The target is the toxin CcdB from Enterobacterales.

Target sequence: MLKQFNVYRNPSPATSKIWPYYIIIQNDCYEDLTTRTIVPLMQNRSLSLWHRHIAPKINIEFDTWVLYAPMITNLNILKINHNDFVCNLKSARHDVVAAVDALITGI

Starting nanobody, numbered sequentially along the chain: QVQLQESGGGLEQPGGSLRLSCATSGVTSVRTLLGWYRQAPGKQRELVATFVLFNIIFYADFVEGRFTISRDNAKNTVYLQMNGLRPEDTAVYYCHALELYGFGSGSEDYWGQGTQVTVSS

Co-folded model of the target and the binder:
């Protein structure tokens, strides 16, 4: 139910204007944990310097979003509402792994 | 406690320029996002520009390259340089700080009192 690469709408009034969505990146083998490691998604428009290695573009349905690895964090599973579910984005696996790797190793 | 004080608003003609300033205090976390929102009469408050993390900046589409957000860490001040002003830019402009303690549920935001920008038609 809270599977890796599930995309959810961000219900938070404080943060949803910047990051409308988030994606679970935690592997399903750790499903017993009470938290899920997530990365937020932001709109595909920025006039600032950005690093494509740690913020790759991904497609959700017919729109393009930026997977923003610098904001990697966790959520308590009680805060992940099934009514906010959008899709499972297994196709993003390579981009997610590469972004996290780049953030940690600087390659 | 995070505190934000805006200044630099005023009356301007179309095509004119204004520089808004936001004096910040109590910002101790590197996970605090600083930026600008605006609210026109009868409209919802909307994002104008914000630092996301480090030097990464997000601008709203309506900015169209006319505004530039910047900061001076020595002065604890965030700026919004507004060029090419249009009547539709008329609004109260708010400095905003988003303090991230967890994605969504633990995050808190703080607002200044706002500064009025009026662009004559």
């Amino acid at each position: 139910m809270l599977k890796q690469f599930n995309v959810y709408r961000n219900p938070s009034p404080a943060t949803s204007k910047i990051w409308p969505y988030y994606i679970i990146i935690q592997n399903d083998c750790y499903e017993d944990l009470t938290t899920r490691t997530i990365v937020p998604l932001m709109q595909n428009r920025s006039l600032s310097l950005w690093h494509r290695h740690i913020a790759p573009k991904i497609n959700i349905e017919f729109d393009t979003w930026v997977l923003y690895a610098p904001m990697i964090t966790n959520l308590n599973i009680l805060k992940i509402n099934h009514n906010d579910f959008v899709c499972n984005l297994k196709s993003a696996r390579h981009d997610v792994v590469a972004a996290v790797d780049a953030l940690i190793t600087g390659i | 406690q995070v505190q934000l004080q805006e200044s630099g608003g005023g009356l301007e003609q179309p095509g004119g320029s204004l520089r808004l300033s936001c004096a910040t205090s109590g910002v101790t976390s590197v996970r605090t996002l600083l930026g600008w929102y605006r609210q026109a009469p009868g409209k919802q408050r909307e994002l104008v520009a914000t630092f996301v993390l480090f030097n990464i900046i997000f601008y709203a589409d309506f900015v169209e390259g006319r505004f530039t957000i910047s900061r001076d860490n020595a002065k604890n001040t965030v700026y919004l340089q507004m060029n090419g002003l249009r009547p539709e830019d008329t609004a109260v402009y708010y400095c905003h700080a988003l303090e991230l303690y967890g994605f969504g549920s633990g995050s808190e935001d703080y607002w200044g009192q706002g500064t009025q920008v009026t662009v004559s038609s």

All the structures and binding effects here came from a structure prediction model, not from lab measurements.

Incorporating glutamine in place of Ile56 in CDR2 and asparagine in place of Gly102 in CDR3 was predicted to boost affinity. The starting nanobody had no reliable placement on the target, whereas here Gln56 hydrogen-bonded to the target's Tyr68 and Asn102 grazed its Thr15. The new hydrogen bond may have helped settle the binder, though either swap could have been responsible. Both were carried forward.

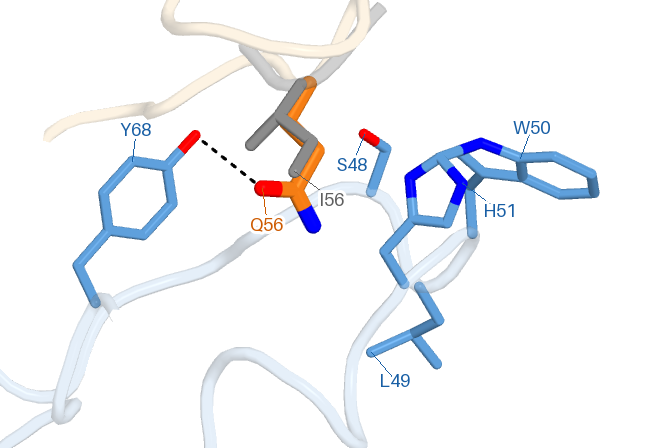
Gln56 replacing isoleucine near target His51 and Tyr68, with the old side chain gray, the new one orange and target residues blue. These views use one predicted model apiece and draw its polar contacts as dashes; the text goes by what most predictions agree on, which may be fewer bonds.

With aspartate in place of Thr50 in CDR2 and glutamate in place of Leu100 in CDR3, predicted binding weakened sharply. Thr50 had rested against the target's Ile18, and Leu100 against its Trp19 and Met71, but the variant could not be placed reliably. Both swaps brought a negative charge to a greasy surface, where shedding water was probably too costly.

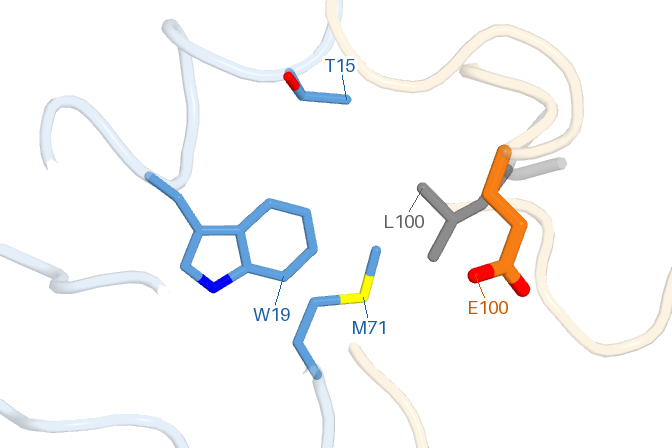
Glu100 replacing leucine, overlaid on the earlier pose, with target Thr15, Trp19 and Met71.

For the variant with isoleucine in place of Leu98 and histidine in place of Phe103, both in CDR3, the modelled interface bound far worse and lost any clear orientation. Leu98 had touched only the target's Ala14. Phe103 had filled a pocket that included target Trp19, Tyr22, Ile38, Pro40, Met71, Thr73 and Leu75, with a backbone hydrogen bond to Thr15. The smaller, more polar histidine was my main suspect, although it was not tested alone.

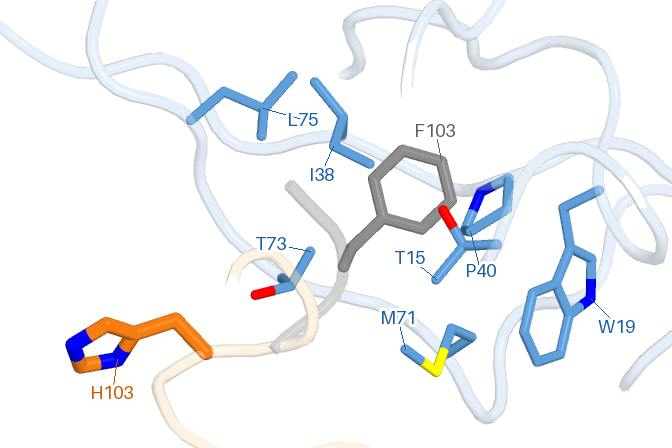
His103 replacing phenylalanine, overlaid on the earlier pose, with target Trp19, Ile38, Pro40 and Met71.

In this model, phenylalanine in place of Leu33 in CDR1 and valine in place of Asn102 appeared to leave the binder much worse at binding the target. Leu33 had leaned on the target's Trp19 and Asn102 had brushed its Thr15; afterwards no dependable pose emerged. A rigid ring may have fitted poorly beside Trp19, or the branched valine may have disturbed CDR3.

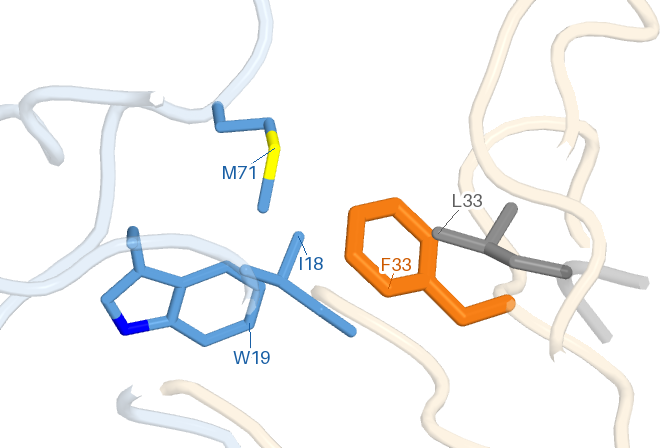
Phe33 replacing leucine near target Ile18, Trp19 and Met71.

Leucine in place of both Gln56 and Phe58 in CDR2 gave no real change in predicted binding from the best design so far. Leu56 traded the hydrogen bond to target Tyr68 for nonpolar contact with His51 and Tyr68. Leu58 still met the target's Arg45 but no longer reached its Met42 or Leu47. That hydrogen bond therefore looked dispensable, though gains and losses may have cancelled. Neither swap was kept.

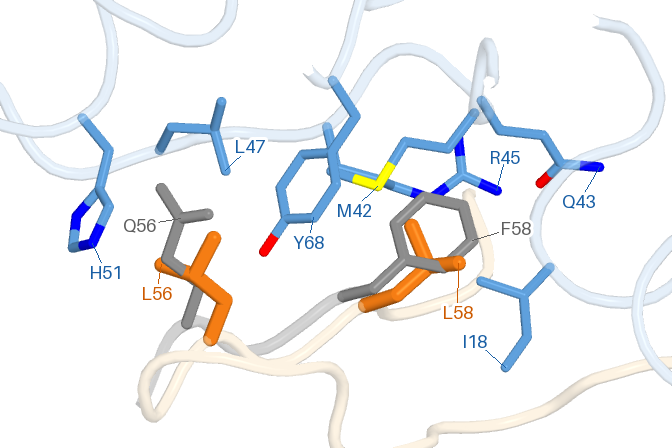
Leu56 and Leu58 replacing glutamine and phenylalanine, with target Met42, Arg45, Leu47, His51 and Tyr68.

For the variant with glutamine in place of Phe54 in CDR2 and aspartate in place of Phe103, binding was expected to be far weaker than that of the best design so far. Phe54 had lain against the target's Pro70, and Phe103 in the pocket around its Trp19 and Ile38. Without the two rings, the model found no convincing placement. A short, charged aspartate was probably a poor filler for that largely nonpolar pocket.

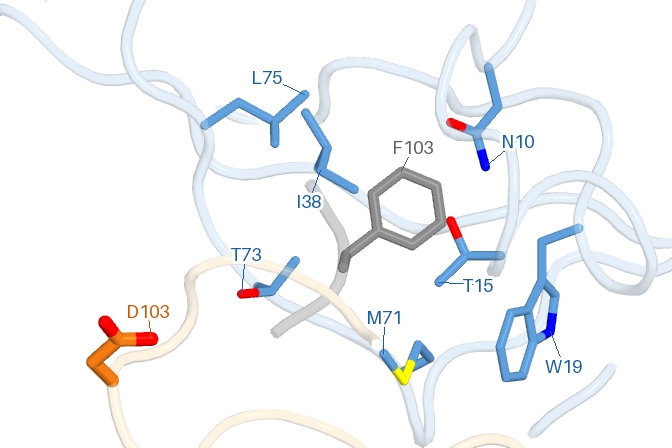
Asp103 replacing phenylalanine, overlaid on the earlier pose, with target Trp19, Ile38, Met71 and Leu75.

Incorporating lysine in place of Phe54, again with aspartate in place of Phe103, was predicted to reduce affinity severely. The same contacts with target Pro70 and the pocket were at stake, and the pose again became uncertain. Asp103 could have explained both results, so this said little about lysine versus glutamine.

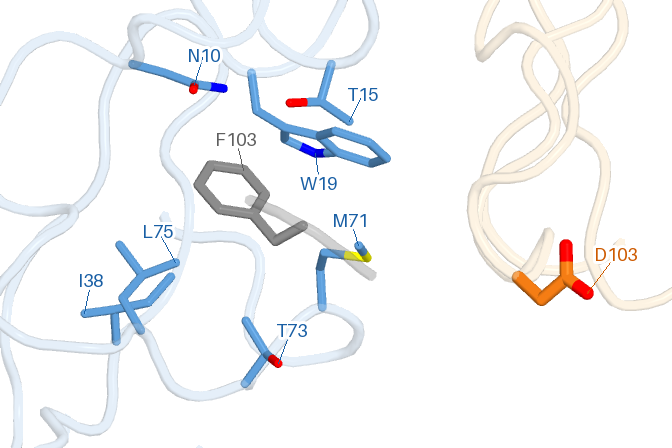
Asp103 replacing phenylalanine in the Lys54 variant, overlaid on the earlier pose, with target Thr15, Trp19 and Ile38.

With tyrosine in place of Arg31 in CDR1 and alanine in place of Glu108 in CDR3, modelled binding weakened. The old residues had only skimmed the target's Met71 and Ala14, respectively, yet the variant had no trustworthy pose. Such light contacts did not explain the result.

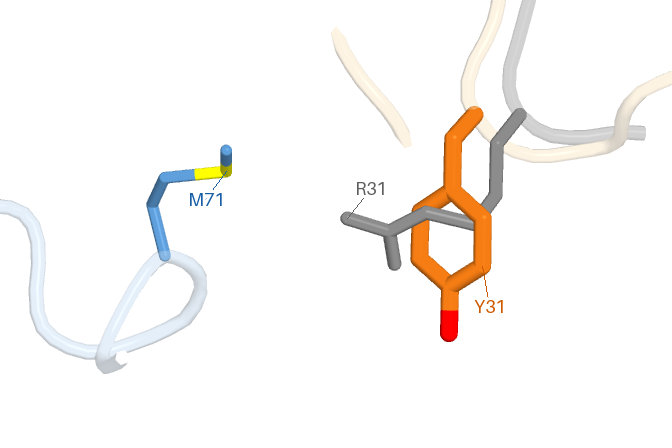
Tyr31 replacing arginine, overlaid on the earlier pose, beside target Met71.

For the variant with phenylalanine in place of Val52 in CDR2 and aspartate in place of Glu108, the predicted interface bound much worse. Val52 had sat against the target's Tyr68 while Glu108 just reached its Ala14, and the variant could not be positioned with confidence. The ring may have been too bulky, but the shortened side chain at 108 could also have mattered.

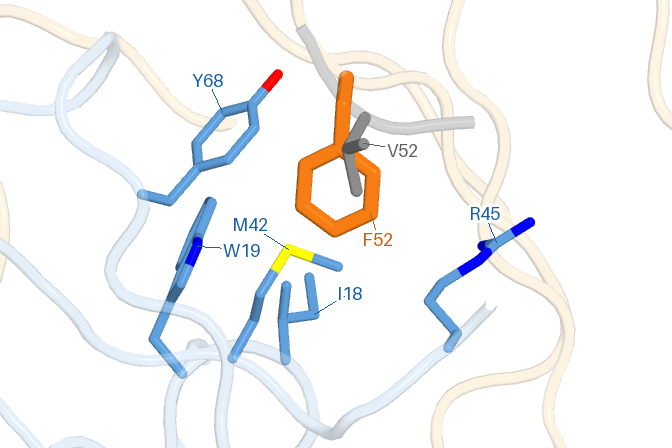
Phe52 replacing valine among target Ile18, Trp19, Met42 and Tyr68.

In this model, phenylalanine in place of Tyr59 in CDR2 and valine in place of Gly104 in CDR3 appeared to make the binder far better at binding the target. Gly104 had hardly met the target's Leu75, but Val104 nestled against Pro11, Tyr22 and Leu75. Position 59 exchanged a backbone hydrogen bond with target Ser46 for one with Arg45. Elsewhere, the binder's Val52 and Phe58 reached target Ile18, and Asn102 hydrogen-bonded to the backbone of target Asn74, while contacts with target Ala14, Lys17 and Met71 were trimmed. Filling a nonpolar gap with valine was a plausible cause, though it was not isolated. Both swaps were carried forward.

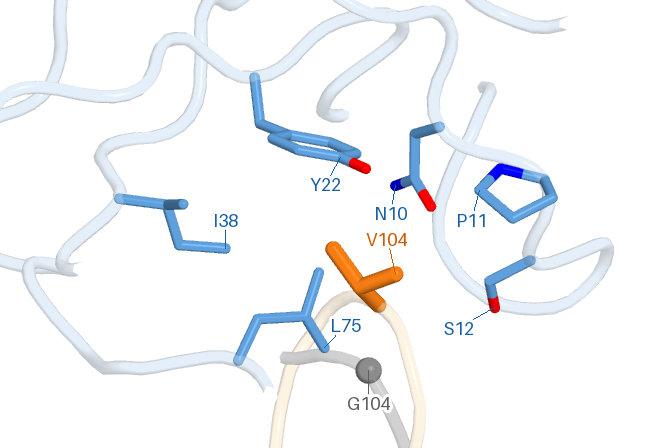
Val104 replacing glycine near target Pro11, Tyr22 and Leu75.

Leucine in place of Asn102 and lysine in place of Ser105, both in CDR3, made for a large predicted step back from the best design so far. Leucine's side chain could not hydrogen-bond to target Asn74, and it found no lasting contact. Ser105 had sat against the target's Lys79, so Lys105 put two positive charges close together. Both the lost bond and the repulsion could have contributed.

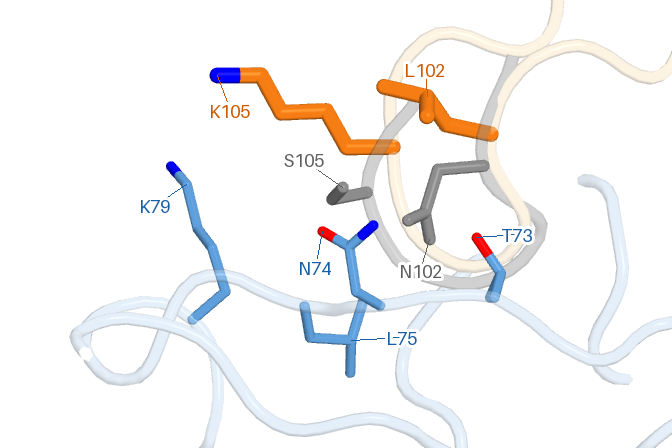
Leu102 and Lys105 replacing asparagine and serine, with target Asn74, Leu75 and Lys79.

For the variant with isoleucine in place of Val52 and glutamate in place of Asp109 in CDR3, binding was expected to be stronger than that of the best design so far. Ile52 kept valine's contacts with the target's Ile18 and Trp19, and Glu109 settled against its Ala14, which aspartate had only grazed. Each swap added one carbon, perhaps tightening the fit without changing the chemistry. Both were carried forward.

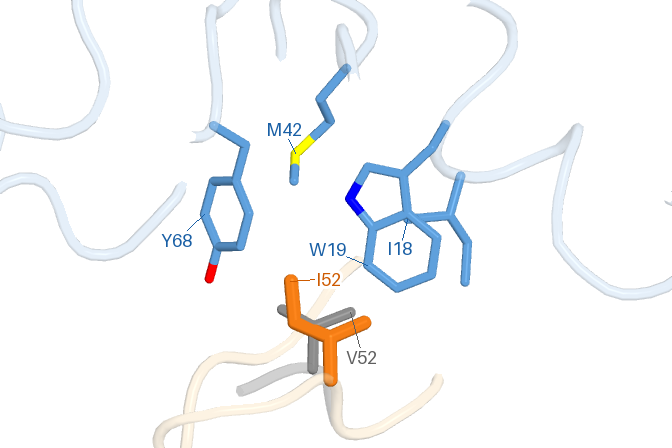
Ile52 replacing valine near target Ile18 and Trp19.

Incorporating isoleucine in place of Phe58 and valine in place of Glu109 was predicted to reduce affinity. Val109 still met the target's Ala14, but Ile58 touched its Met42 instead of Ile18 and Arg45. The binder's Ile52 also shifted from target Ile18 to Tyr68, and Ser105 left target Lys79. Weaker coverage of Ile18 was one possible explanation.

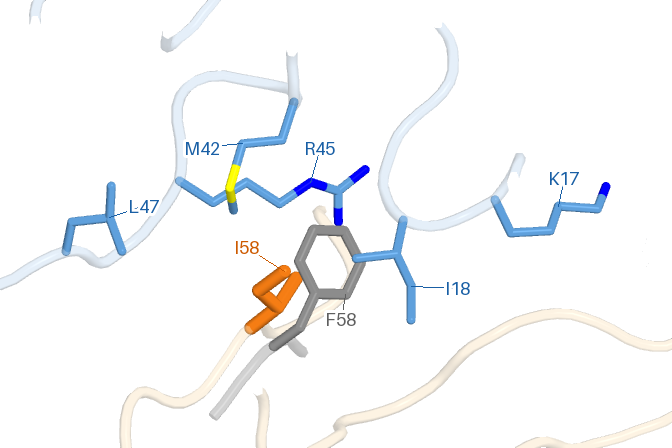
Ile58 replacing phenylalanine near target Ile18, Met42 and Arg45.

With tyrosine in place of both Leu33 and Phe103, predicted binding weakened. Tyr33 lost leucine's contact with target Trp19 and only brushed Met71. Tyr103 stayed in the pocket and added a backbone hydrogen bond with target Asn10, but no longer touched Tyr22. The binder's Phe54 and Phe58 also let go of target Pro70 and Arg45, respectively. The bulkier side chains may have nudged the interface out of register.

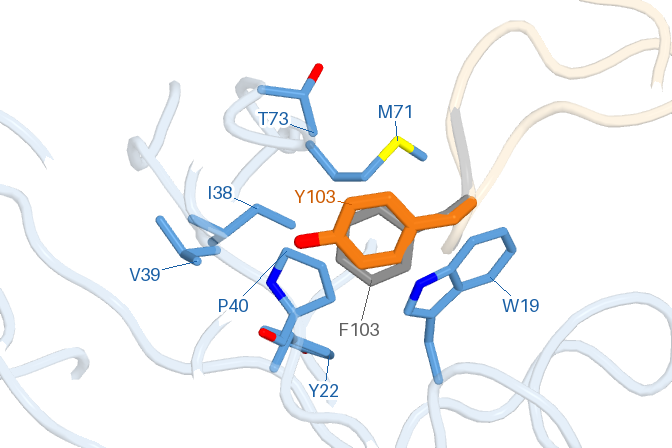
Tyr103 replacing phenylalanine among target Trp19, Tyr22, Ile38, Pro40 and Met71.

For the variant with leucine in place of Phe58 and tyrosine in place of Asn102, the modelled interface bound worse. Leu58 kept target Arg45 but traded Ile18 for Leu47. Tyr102 lay against target Leu75 and hydrogen-bonded to the backbone of Asn76 instead of Asn74. Despite some new contacts, the binder's Asp61 lost its salt bridge to target Arg45, and Ile52 left target Trp19. Leu58 had been tolerated earlier, which cast suspicion on Tyr102, although the surrounding sequence had since changed.

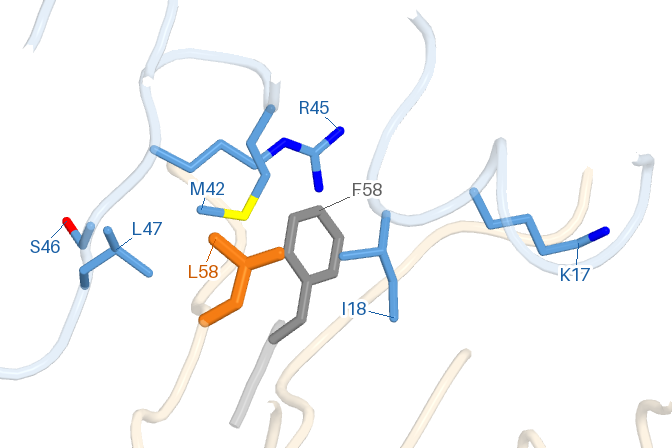
Leu58 replacing phenylalanine near target Ile18, Arg45 and Leu47.

In this model, tyrosine in place of Phe54 and phenylalanine in place of Asn102 appeared to leave the binder far worse at binding the target. Tyr54 kept target Pro70 but exchanged Tyr68 for Trp50. Phe102 gave up the hydrogen bond to target Asn74 without finding a stable partner, and the binder's Phe103 lost target Thr73. Those last two losses had also accompanied the other replacements of Asn102 once that bond had formed, suggesting that asparagine helped position the loop.

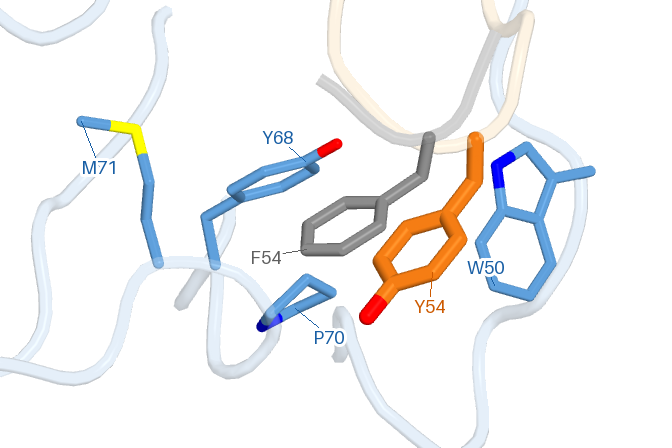
Tyr54 replacing phenylalanine near target Trp50, Tyr68 and Pro70.

The best design overall carried Ile52, Gln56, Phe59, Asn102, Val104 and Glu109. It was predicted to bind far better than the starting nanobody, with moderate confidence in the modelled interface.

Final sequence: QVQLQESGGGLEQPGGSLRLSCATSGVTSVRTLLGWYRQAPGKQRELVATFILFNQIFFADFVEGRFTISRDNAKNTVYLQMNGLRPEDTAVYYCHALELYNFVSGSEEYWGQGTQVTVSS

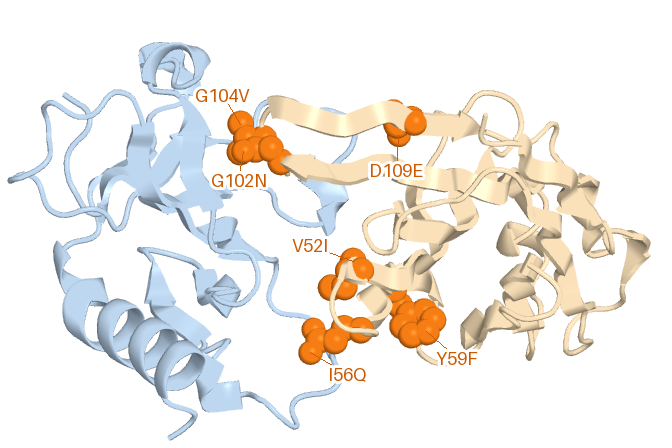
The final complex, with the target pale blue, the binder pale orange and the side chains that differ from the start as orange spheres.

Bearing in mind that every swap came in a pair, the predictions favored a mostly nonpolar interface centered on CDR3. They preferred phenylalanine at binder position 103, in the pocket formed by target Trp19, Tyr22, Ile38, Pro40, Met71 and Thr73. Beside it, they favored a compact hydrophobe such as Val104 against target Pro11, Tyr22 and Leu75, and Asn102 hydrogen-bonding to the backbone of target Asn74.

Around the target's Ile18 and Trp19, the favored binder side chains were aliphatic: Leu33, Ile52 and Leu100. The binder's Phe54 covered target Tyr68 and Pro70, while Phe58 covered Ile18 and Arg45. That arginine also took a backbone hydrogen bond from binder position 59 and a salt bridge from framework Asp61. At the edges, the binder's Glu109 reached target Ala14 and the small Ser105 sat against target Lys79.

The predictions argued against charged or more polar residues at binder positions 100 and 103, aromatic rings at 33 and 52, hydrophobic replacements for Asn102, and a positive charge facing the target's Lys79.